# Fitting a nanobody to a HEAT repeat surface

How can one binder cover greasy side chains while also satisfying the charged groups beside them? That is the problem posed by a mostly helical site on a HEAT repeat domain-containing protein from Photobacterium, where leucines and valines lie among arginines and glutamates. Hydrocarbon generally benefits from being hidden from water, whereas a buried charge needs a partner to replace the water it loses.

The target sequence, which may be one domain of the protein: MESKQAVSLMQTLLVNLLQQRQWSAAAPIAKWLSVNGDEAACALCPQIYNHLSLFDEALQALAMVPINMRRQPVVRRAEAVTLFELGYPQLAKEVLLSAVSGDYRELAA

The starting nanobody (VHH), 115 residues long: QLQLVESGGGLVQAGGSMRLSCAASRNIYPYLVGWHRQAPGKQRELVAKIFGKSTYYADSVKGRFTISRDNTKNTVYLQMNSLKVEDTAVYYCAASLISSDKLYWGQGTQVTVSS

Backbone model:
């Protein structure tokens, strides 16, 4: 009831903040949604932390992404950025190259 | 080209303890690492996994097994306590990056629990 309305409002706010590239404001909202069971918000947390140059936090956020969401392009790109910035460029390349077998759009971006 | 080498297996009496090691050829920190086991005639099953600060355990081993990682040694451990005969299997470590389909396997180490 009220918690469902709060989740819906926070989801709308998160989308708007991400469209405006307001990463600092987006981070606490995405984390709140993740704690409240929003799997899509959980999948966005690594990208948000990367934009804030919080790469260890991004890596930890990757661990929280549900298994069924891990192959999504936003997660794959976020892992690659995180790995590159943490000093693992060969691993970043491996993540992006592994996507060739599954999702052509990952390579075009 | 991640190489994984398991060690620490052998023969142990029921109720005993054993620690398995999975040594990696490069920095293991960014990998999701899991221990799997395969008993004779059975399918391979996940036993425990570790990534970042997160751990997971199969119900059959919760409270008895502990997975841990030492990043300075590029090694992941499986501490096995209160061993049962049904824990007898070949134990394999496996590693992958979170969003990658490429899975790296070790060659396995035999654990035999005698009554």
């Amino acid at each position: 009831m009220e918690s469902k309305q709060a989740v819906s409002l926070m989801q709308t706010l998160l989308v708007n903040l991400l469209q405006q590239r307001q990463w600092s404001a987006a981070a606490p909202i995405a984390k709140w949604l993740s704690v409240n069971g929003d799997e899509a918000a959980c999948a966005l947390c690594p990208q948000i932390y990367n934009h804030l140059s919080l790469f260890d936090e991004a890596l930890q956020a990757l661990a929280m992404v549900p298994i069924n969401m891990r192959r999504q392009p936003v997660v794959r790109r976020a892992e690659a950025v995180t790995l590159f910035e943490l000093g693992y460029p060969q691993l970043a390349k491996e993540v992006l190259l592994s996507a060739v077998s599954g999702d052509y759009r990952e390579l075009a971006a | 080209q991640l190489q994984l080498v398991e060690s620490g297996g052998g023969l142990v009496q029921a109720g005993g303890s054993m620690r398995l090691s999975c040594a990696a050829s490069r920095n293991i920190y960014p990998y999701l690492v899991g221990w799997h086991r395969q008993a004779p005639g059975k399918q391979r099953e996940l036993v425990a996994k570790i990534f970042g600060k997160s751990t997971y355990y199969a119900d059959s081993v919760k409270g008895r097994f502990t997975i841990s990682r030492d990043n300075t040694k590029n090694t992941v451990y499986l501490q096995m306590n209160s061993l049962k005969v049904e824990d007898t299997a070949v134990y394999y470590c496996a590693a992958s990056l979170i969003s990658s389909d490429k899975l790296y396997w070790g060659q396995g180490t035999q654990v035999t629990v005698s009554s």

None of these binders has been made or assayed, so every structure and outcome is a prediction. Residues are numbered sequentially along each chain, without an antibody numbering scheme.

At the start, all three binding loops reach the target. CDR1 lies against target L59, L83, Y88 and L91, and CDR2 against L59 and A63. CDR3 combines nonpolar contacts with hydrogen bonds to target E79 and E94 and a salt bridge to R71. A script chooses the mutations, and each design is built on and compared with the best so far, called the incumbent.

## 1. L32F/F51Y/S99D

What happens when each loop takes one mutation, as in L32F/F51Y/S99D? The result is a far poorer predicted binder, and the starting design stays. In the incumbent, binder L32 grazes target R70, F51 rests on target L59 and A63, and S99 hydrogen-bonds to target E79. The mutant cannot be placed reliably, so its contacts are unknown. Aspartate beside a glutamate suggests repulsion, but any of the three mutations could contribute.

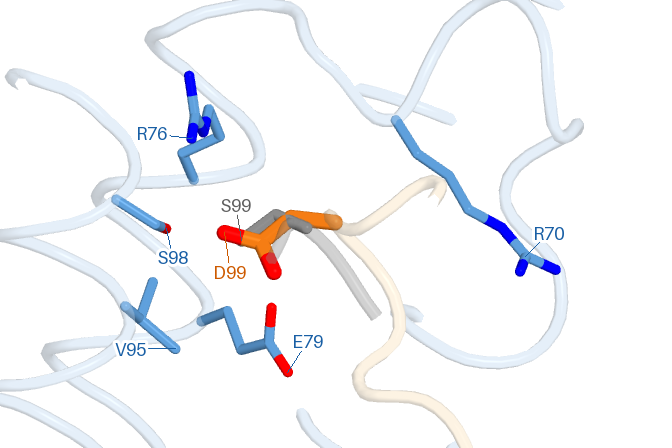
S99D is shown with the old side chain in gray, the new one in orange, and target R70, R76, E79, V95 and S98 in blue. These views use one predicted model apiece and draw its polar contacts as dashes; some don't hold up in repeat predictions, and the text doesn't count them.

## 2. K53Y/S99W

How do the aromatic rings of K53Y/S99W fare in CDR2 and CDR3? They are predicted to be severely damaging and are dropped. Binder K53 only brushes target Q60, whereas S99 fits against target R76 while bonding to E79. Tryptophan is much larger than serine and lacks its hydroxyl, which makes it the likelier culprit, though there is no dependable model of the complex to check.

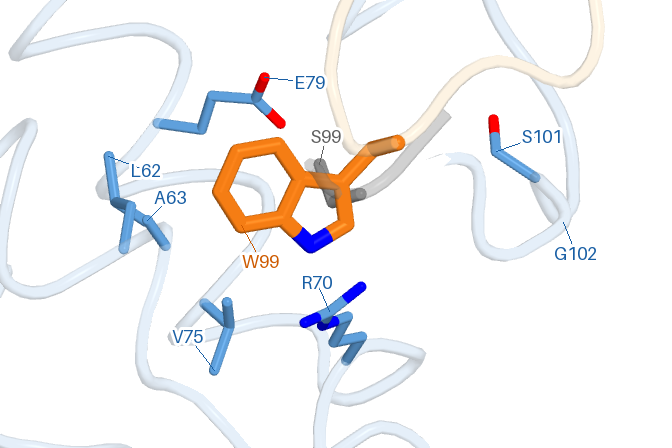
S99W appears with target residues including R70, V75 and E79.

## 3. L32E/I98V/L103V

What comes of L32E/I98V/L103V, which adds an acid to CDR1 and shortens two CDR3 side chains? The modelled interface improves, and this design becomes the incumbent. Where leucine scarcely reached target R70, binder E32 forms a salt bridge with it. V98 keeps isoleucine's contacts with target L62 and R70 and its backbone hydrogen bond to E79, while binder position 103 has no lasting contact before or after. The new charge pair is the most plausible source of the gain, although it is not tested alone.

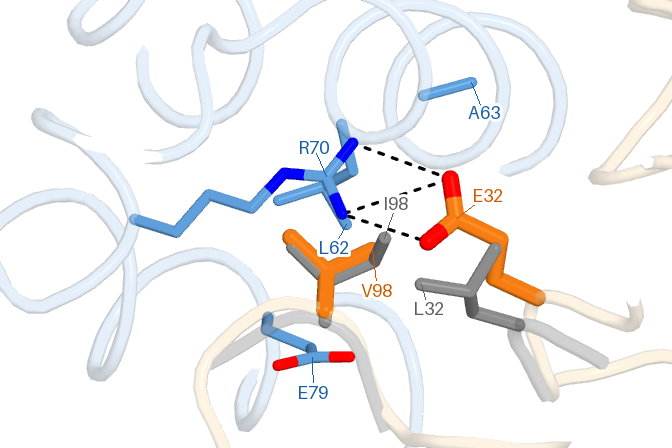
I98V and L32E are drawn with target L62, A63, R70 and E79.

## 4. E32N/L97N

Does asparagine suit CDR1 and CDR3 in E32N/L97N? This design is expected to be a much weaker binder and is set aside, with no trustworthy bound arrangement. A neutral amide cannot reproduce the salt bridge from binder E32 to target R70. It is also a poor chemical match for target L83, L91 and V95, the oily patch that binder L97 covers. Either loss could explain the result.

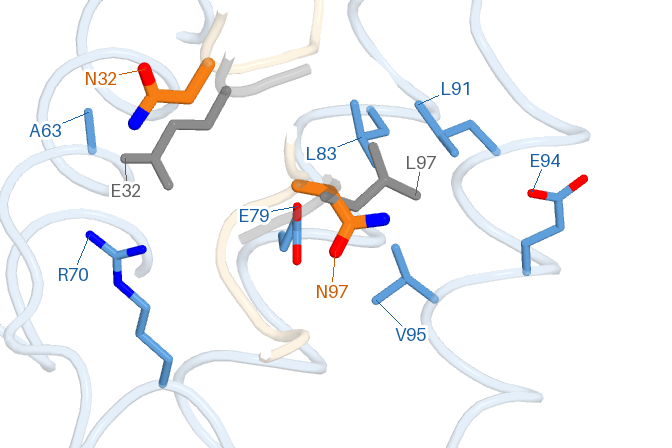
L97N and E32N are shown with target residues including R70, L83, L91 and V95.

## 5. P30M/V98Y

What about the larger side chains of P30M/V98Y? The modelled interface deteriorates sharply, so the incumbent stands. Binder P30 in CDR1 normally sits against target Y88 and L91, and V98 in CDR3 against target L62 and R70. Methionine removes proline's restraint on the backbone, and tyrosine may crowd a place that accepts valine or isoleucine. Both ideas remain inferences, because the mutant's placement is uncertain.

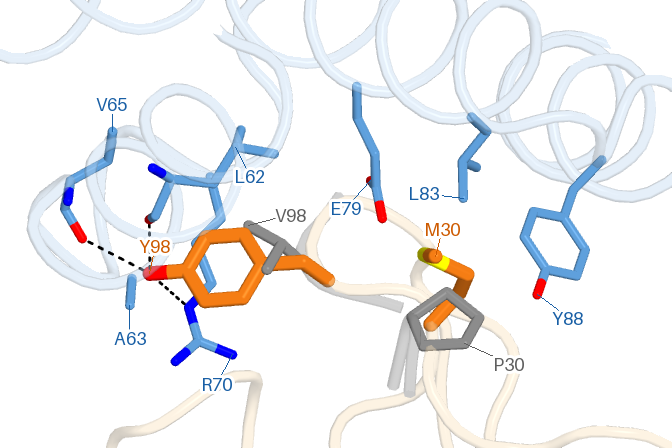
V98Y and P30M appear with target residues including L62, R70, E79 and Y88.

## 6. F51Y/L97G/S99W

How does the nanobody respond when F51Y/L97G/S99W redistributes its bulk? It becomes a far poorer predicted binder with no reliable position on the target, and the mutations are discarded. Glycine removes the side chain that covers target L83, L91 and V95, and tryptophan again replaces the serine bonded to target E79. Tyrosine adds a hydroxyl to a CDR2 ring that lies on target L59, L62 and A63. Their separate costs cannot be told apart.

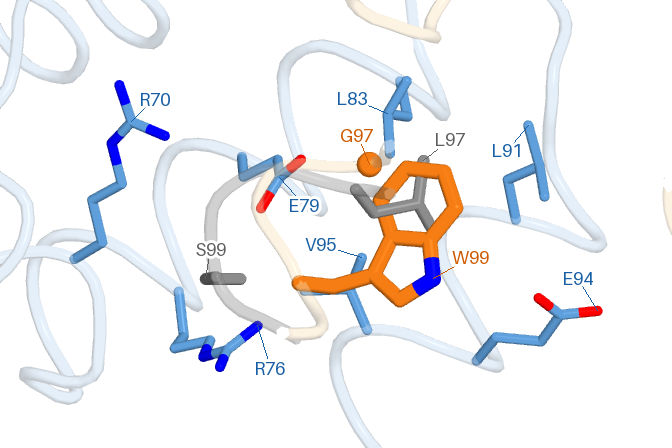
S99W and L97G are drawn with target residues including R76, E79, L83, L91 and V95.

## 7. N27K/S99R/S100Y

What do two positive charges and a ring, N27K/S99R/S100Y, do to CDR1 and CDR3? Together they are predicted to be highly damaging, and none is kept. In the incumbent, binder N27 leans on target Y88, S99 bonds to target R76 and E79, and S100 skims target S98. Arginine might seem a natural partner for E79, but it would also bring bulk and like charge near R76. No credible complex emerges to settle the cause.

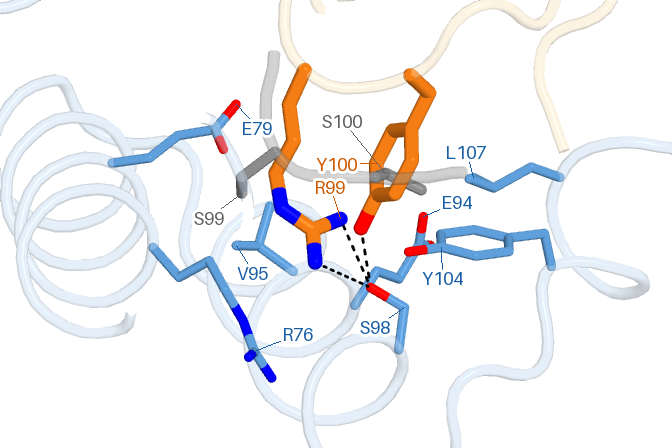
S99R and S100Y are shown with target residues including R76, E79 and S98.

## 8. Y29M

What follows when Y29M trades a CDR1 ring for a flexible chain? The mutation is predicted to be tolerated, with no clear gain, so tyrosine stays. Methionine loses the hydrogen bond to target D56 but still touches L59 and also reaches Y88. Binder N27 gains a hydrogen bond to target Y88 as well, and these exchanges appear to balance.

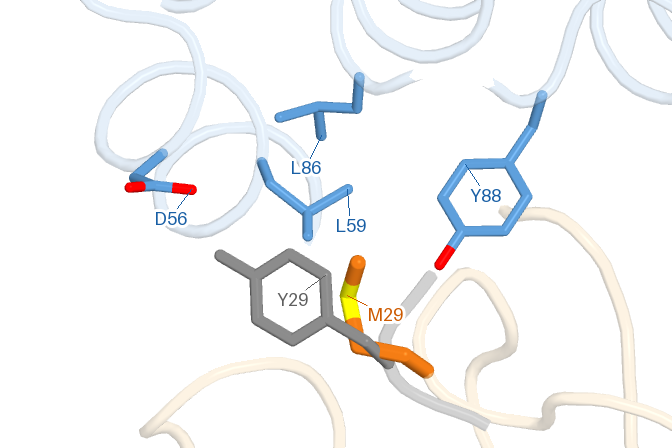
Y29M appears with target D56, L59, L86 and Y88.

## 9. D101S

How much does it matter if D101S removes a charge from CDR3? Predicted binding is about the same, and the incumbent remains. Binder D101 lies against target R71 and forms a salt bridge with it, whereas serine hydrogen-bonds to target D103. Either the new bond compensates or the bridge is worth little, as is common for charge pairs that water can reach.

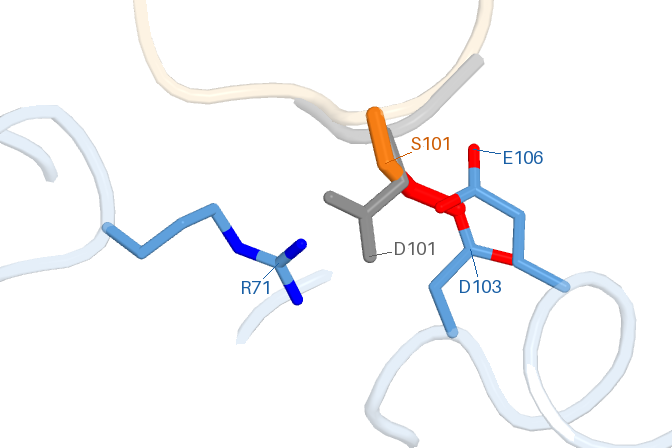
D101S is drawn with target R71, D103 and E106.

## 10. R26K/S54G

Does R26K/S54G, in CDR1 and CDR2, shift the balance? The design is expected to bind about as well as the incumbent and is not adopted. Neither arginine nor lysine at binder position 26 holds a contact with the target, and glycine gives up only serine's faint touch on target A63 and M64. Binder F51 meanwhile exchanges target L59 and L62 for M64, apparently at little net cost.

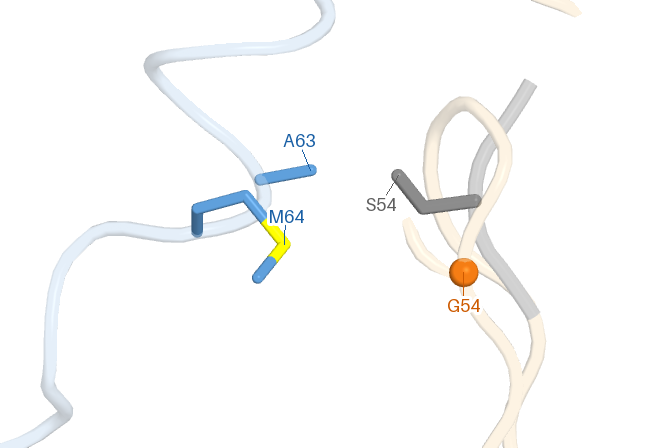
S54G is shown with target A63 and M64.

## 11. G52A/D101G

What if G52A/D101G takes a glycine out of CDR2 and puts one into CDR3? This is a better predicted binder and the new incumbent. Binder A52 reaches target L59 and Q60, where glycine had no stable contact. G101 gives up the salt bridge to target R71, but its backbone hydrogen-bonds to the backbone of target Y104 and R105. Elsewhere, binder V103 meets target E106, and S99 loses its backbone bond to target R76.

Alanine's methyl group may fill a small gap, while glycine may let the main chains approach more closely. Since they arrive together, neither can claim the gain alone.

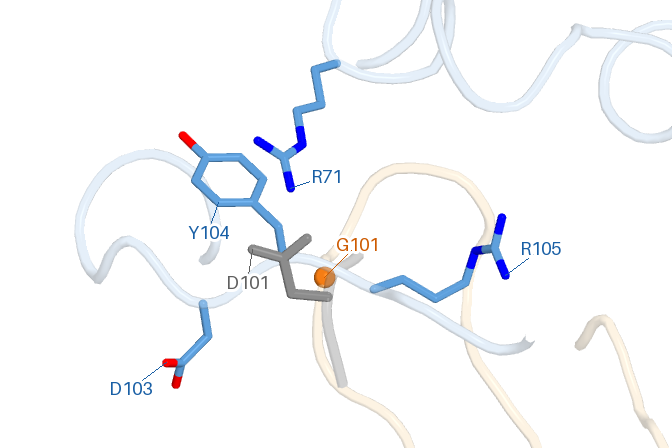
D101G appears with target R71, D103, Y104 and R105.

## 12. S96Y

How does CDR3 take to the larger residue of S96Y? A weaker binder is expected, so serine is retained. Tyrosine turns a glancing contact with target L107 into a fuller one, but binder V103 loses its contact with target E106. The ring may disturb the rest of the loop, although the contacts alone do not clearly explain the decline.

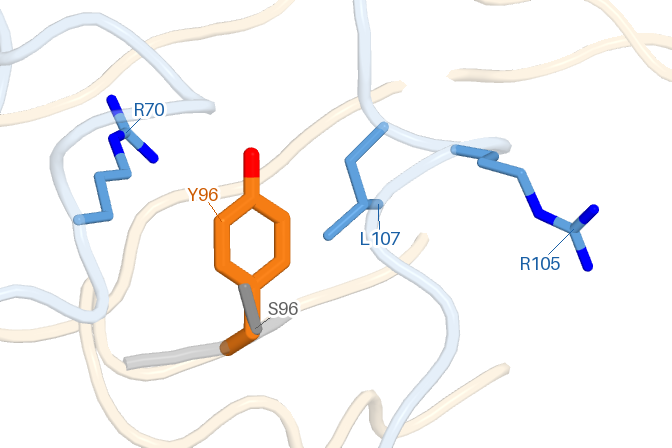
S96Y is drawn with target R70, R105 and L107.

## 13. V98Y/S99F

What is the effect of neighboring rings in CDR3, V98Y/S99F? The pair is predicted to be very damaging and is rejected. Binder V98 and S99 both make backbone hydrogen bonds with target E79, and the serine adds a bond from its side chain. Phenylalanine cannot supply that hydroxyl, and two rings could push the backbone out of reach. The mutant has no convincing fit of its own, so this remains conjecture.

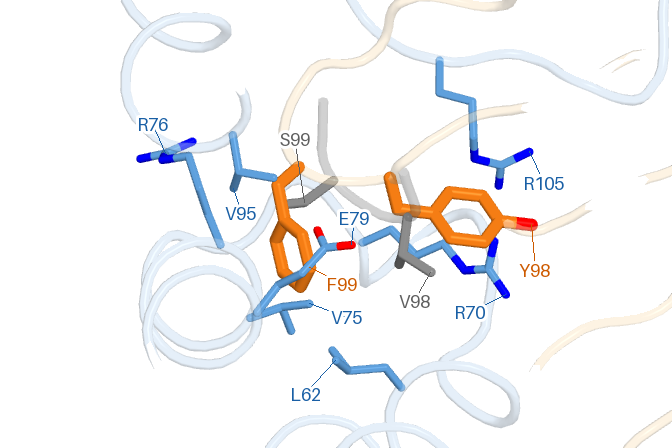
S99F and V98Y are laid onto the earlier design's pose, with target residues including L62, R70, R76 and E79.

## 14. F51T

Where does F51T, which puts a small polar residue in CDR2, leave the design? The modelled interface is about as good as before, and the incumbent holds. Phenylalanine spans target L59, L62 and A63, while threonine touches only A63. The nanobody shifts, rearranging its contacts around target Q60 and gaining a hydrogen bond from binder N27 to target Y88. The ring seems dispensable, perhaps because the binder can resettle without it.

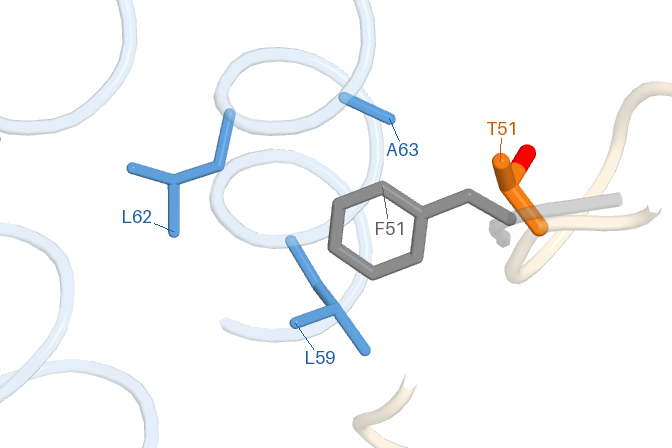
F51T is shown with target L59, L62 and A63.

## 15. P30F

How does P30F, exchanging one kind of ring for another in CDR1, turn out? It gives a much poorer predicted binder, and proline stays. Phenylalanine keeps proline's contacts with target L83, Y88 and L91 and adds L59 and L86, while binder Y31 gains a hydrogen bond to target E94. However, binder N27 no longer rests on target Y88, Y29 loses its bond to target D56, and L97 leaves target L91. The bulky ring seems to win its contacts at its neighbors' expense, and the loop may also miss proline's rigidity.

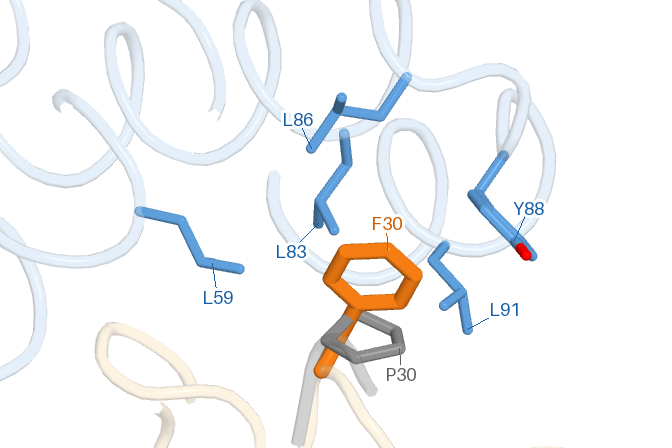
P30F appears with target L59, L83, L86, Y88 and L91.

## 16. F51L

What does an aliphatic side chain do in CDR2, with F51L? The mutation is predicted to be advantageous and joins the incumbent. Leucine keeps contact with target L59 and A63 but not L62. Binder S99 regains its backbone bond to target R76, although L97 and V103 lose contact with target E94 and E106, respectively, and binder K49 comes near the like-charged target R70. This mixed exchange does not explain the gain by itself. Leucine may fit more easily than phenylalanine while covering more nonpolar surface than threonine.

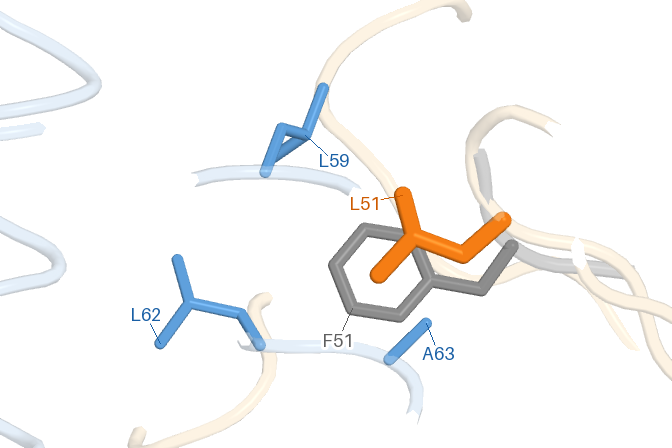
F51L is drawn with target L59, L62 and A63.

## 17. S99D

What does S99D do to CDR3 on its own? The modelled interface deteriorates greatly, and serine is kept. Aspartate still touches target R76, keeps the backbone bond to E79 and adds a hydrogen bond to S98. Yet it loses the backbone bond to R76 and replaces serine's side-chain bond to E79 with a close approach of two negative charges. Binder Y104 also loses its bond to target E94. Repulsion in place of a hydrogen bond is the likely cause.

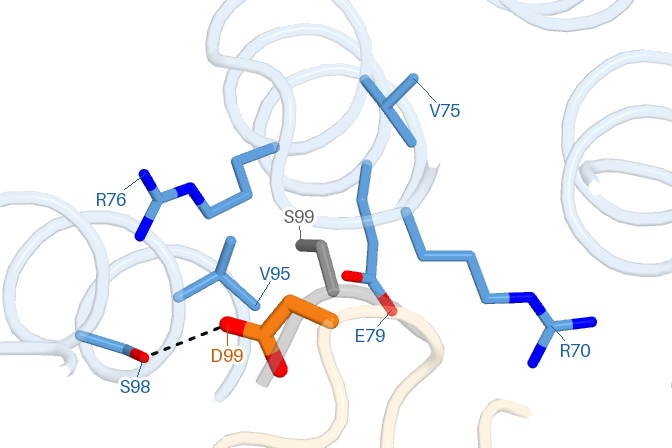
S99D is shown with target residues including R76, E79 and S98.

## What this target wants

The best design is design 16, a far better predicted binder than the start, with a confidently modelled interface. It carries L32E/F51L/G52A/I98V/D101G/L103V.

Its sequence: QLQLVESGGGLVQAGGSMRLSCAASRNIYPYEVGWHRQAPGKQRELVAKILAKSTYYADSVKGRFTISRDNTKNTVYLQMNSLKVEDTAVYYCAASLVSSGKVYWGQGTQVTVSS

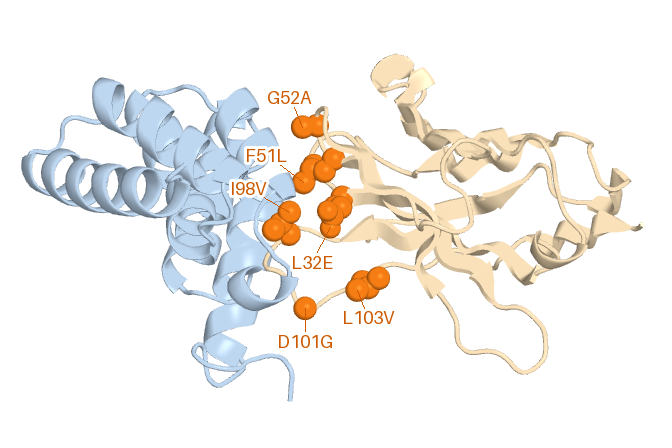
The whole final complex shows the target in pale blue and the binder in pale orange, with side chains that differ from the start as orange spheres.

The predictions favor compact nonpolar side chains over the target's hydrophobic patches. Binder P30 and L97 share the patch formed by target L83, Y88, L91 and V95, with binder N27 and Y31 alongside. V98 meets target L62 and R70, while L51 and A52 cover target L59, Q60 and A63. Single mutations support proline over phenylalanine at position 30 and leucine over phenylalanine at 51; the case for A52, L97 and V98 rests on contacts and combined changes.

Among the target's charges, the models favor a small hydrogen-bond donor, serine, at binder position 99, with the backbone of 98 and 99 close to target E79. They also appear to favor an acid at 32 facing target R70 and glycine at 101, although neither is tested alone. Binder Y29 and Y104 add hydrogen bonds to target D56 and E94, but the bond to D56 seems replaceable, as does the original salt bridge to target R71.

The predictions argue against an acid at binder position 99 and against aromatic bulk at 30 or 96. Less directly, they also disfavor large residues at 98 and 99 and the loss of the hydrophobic side chain at 97.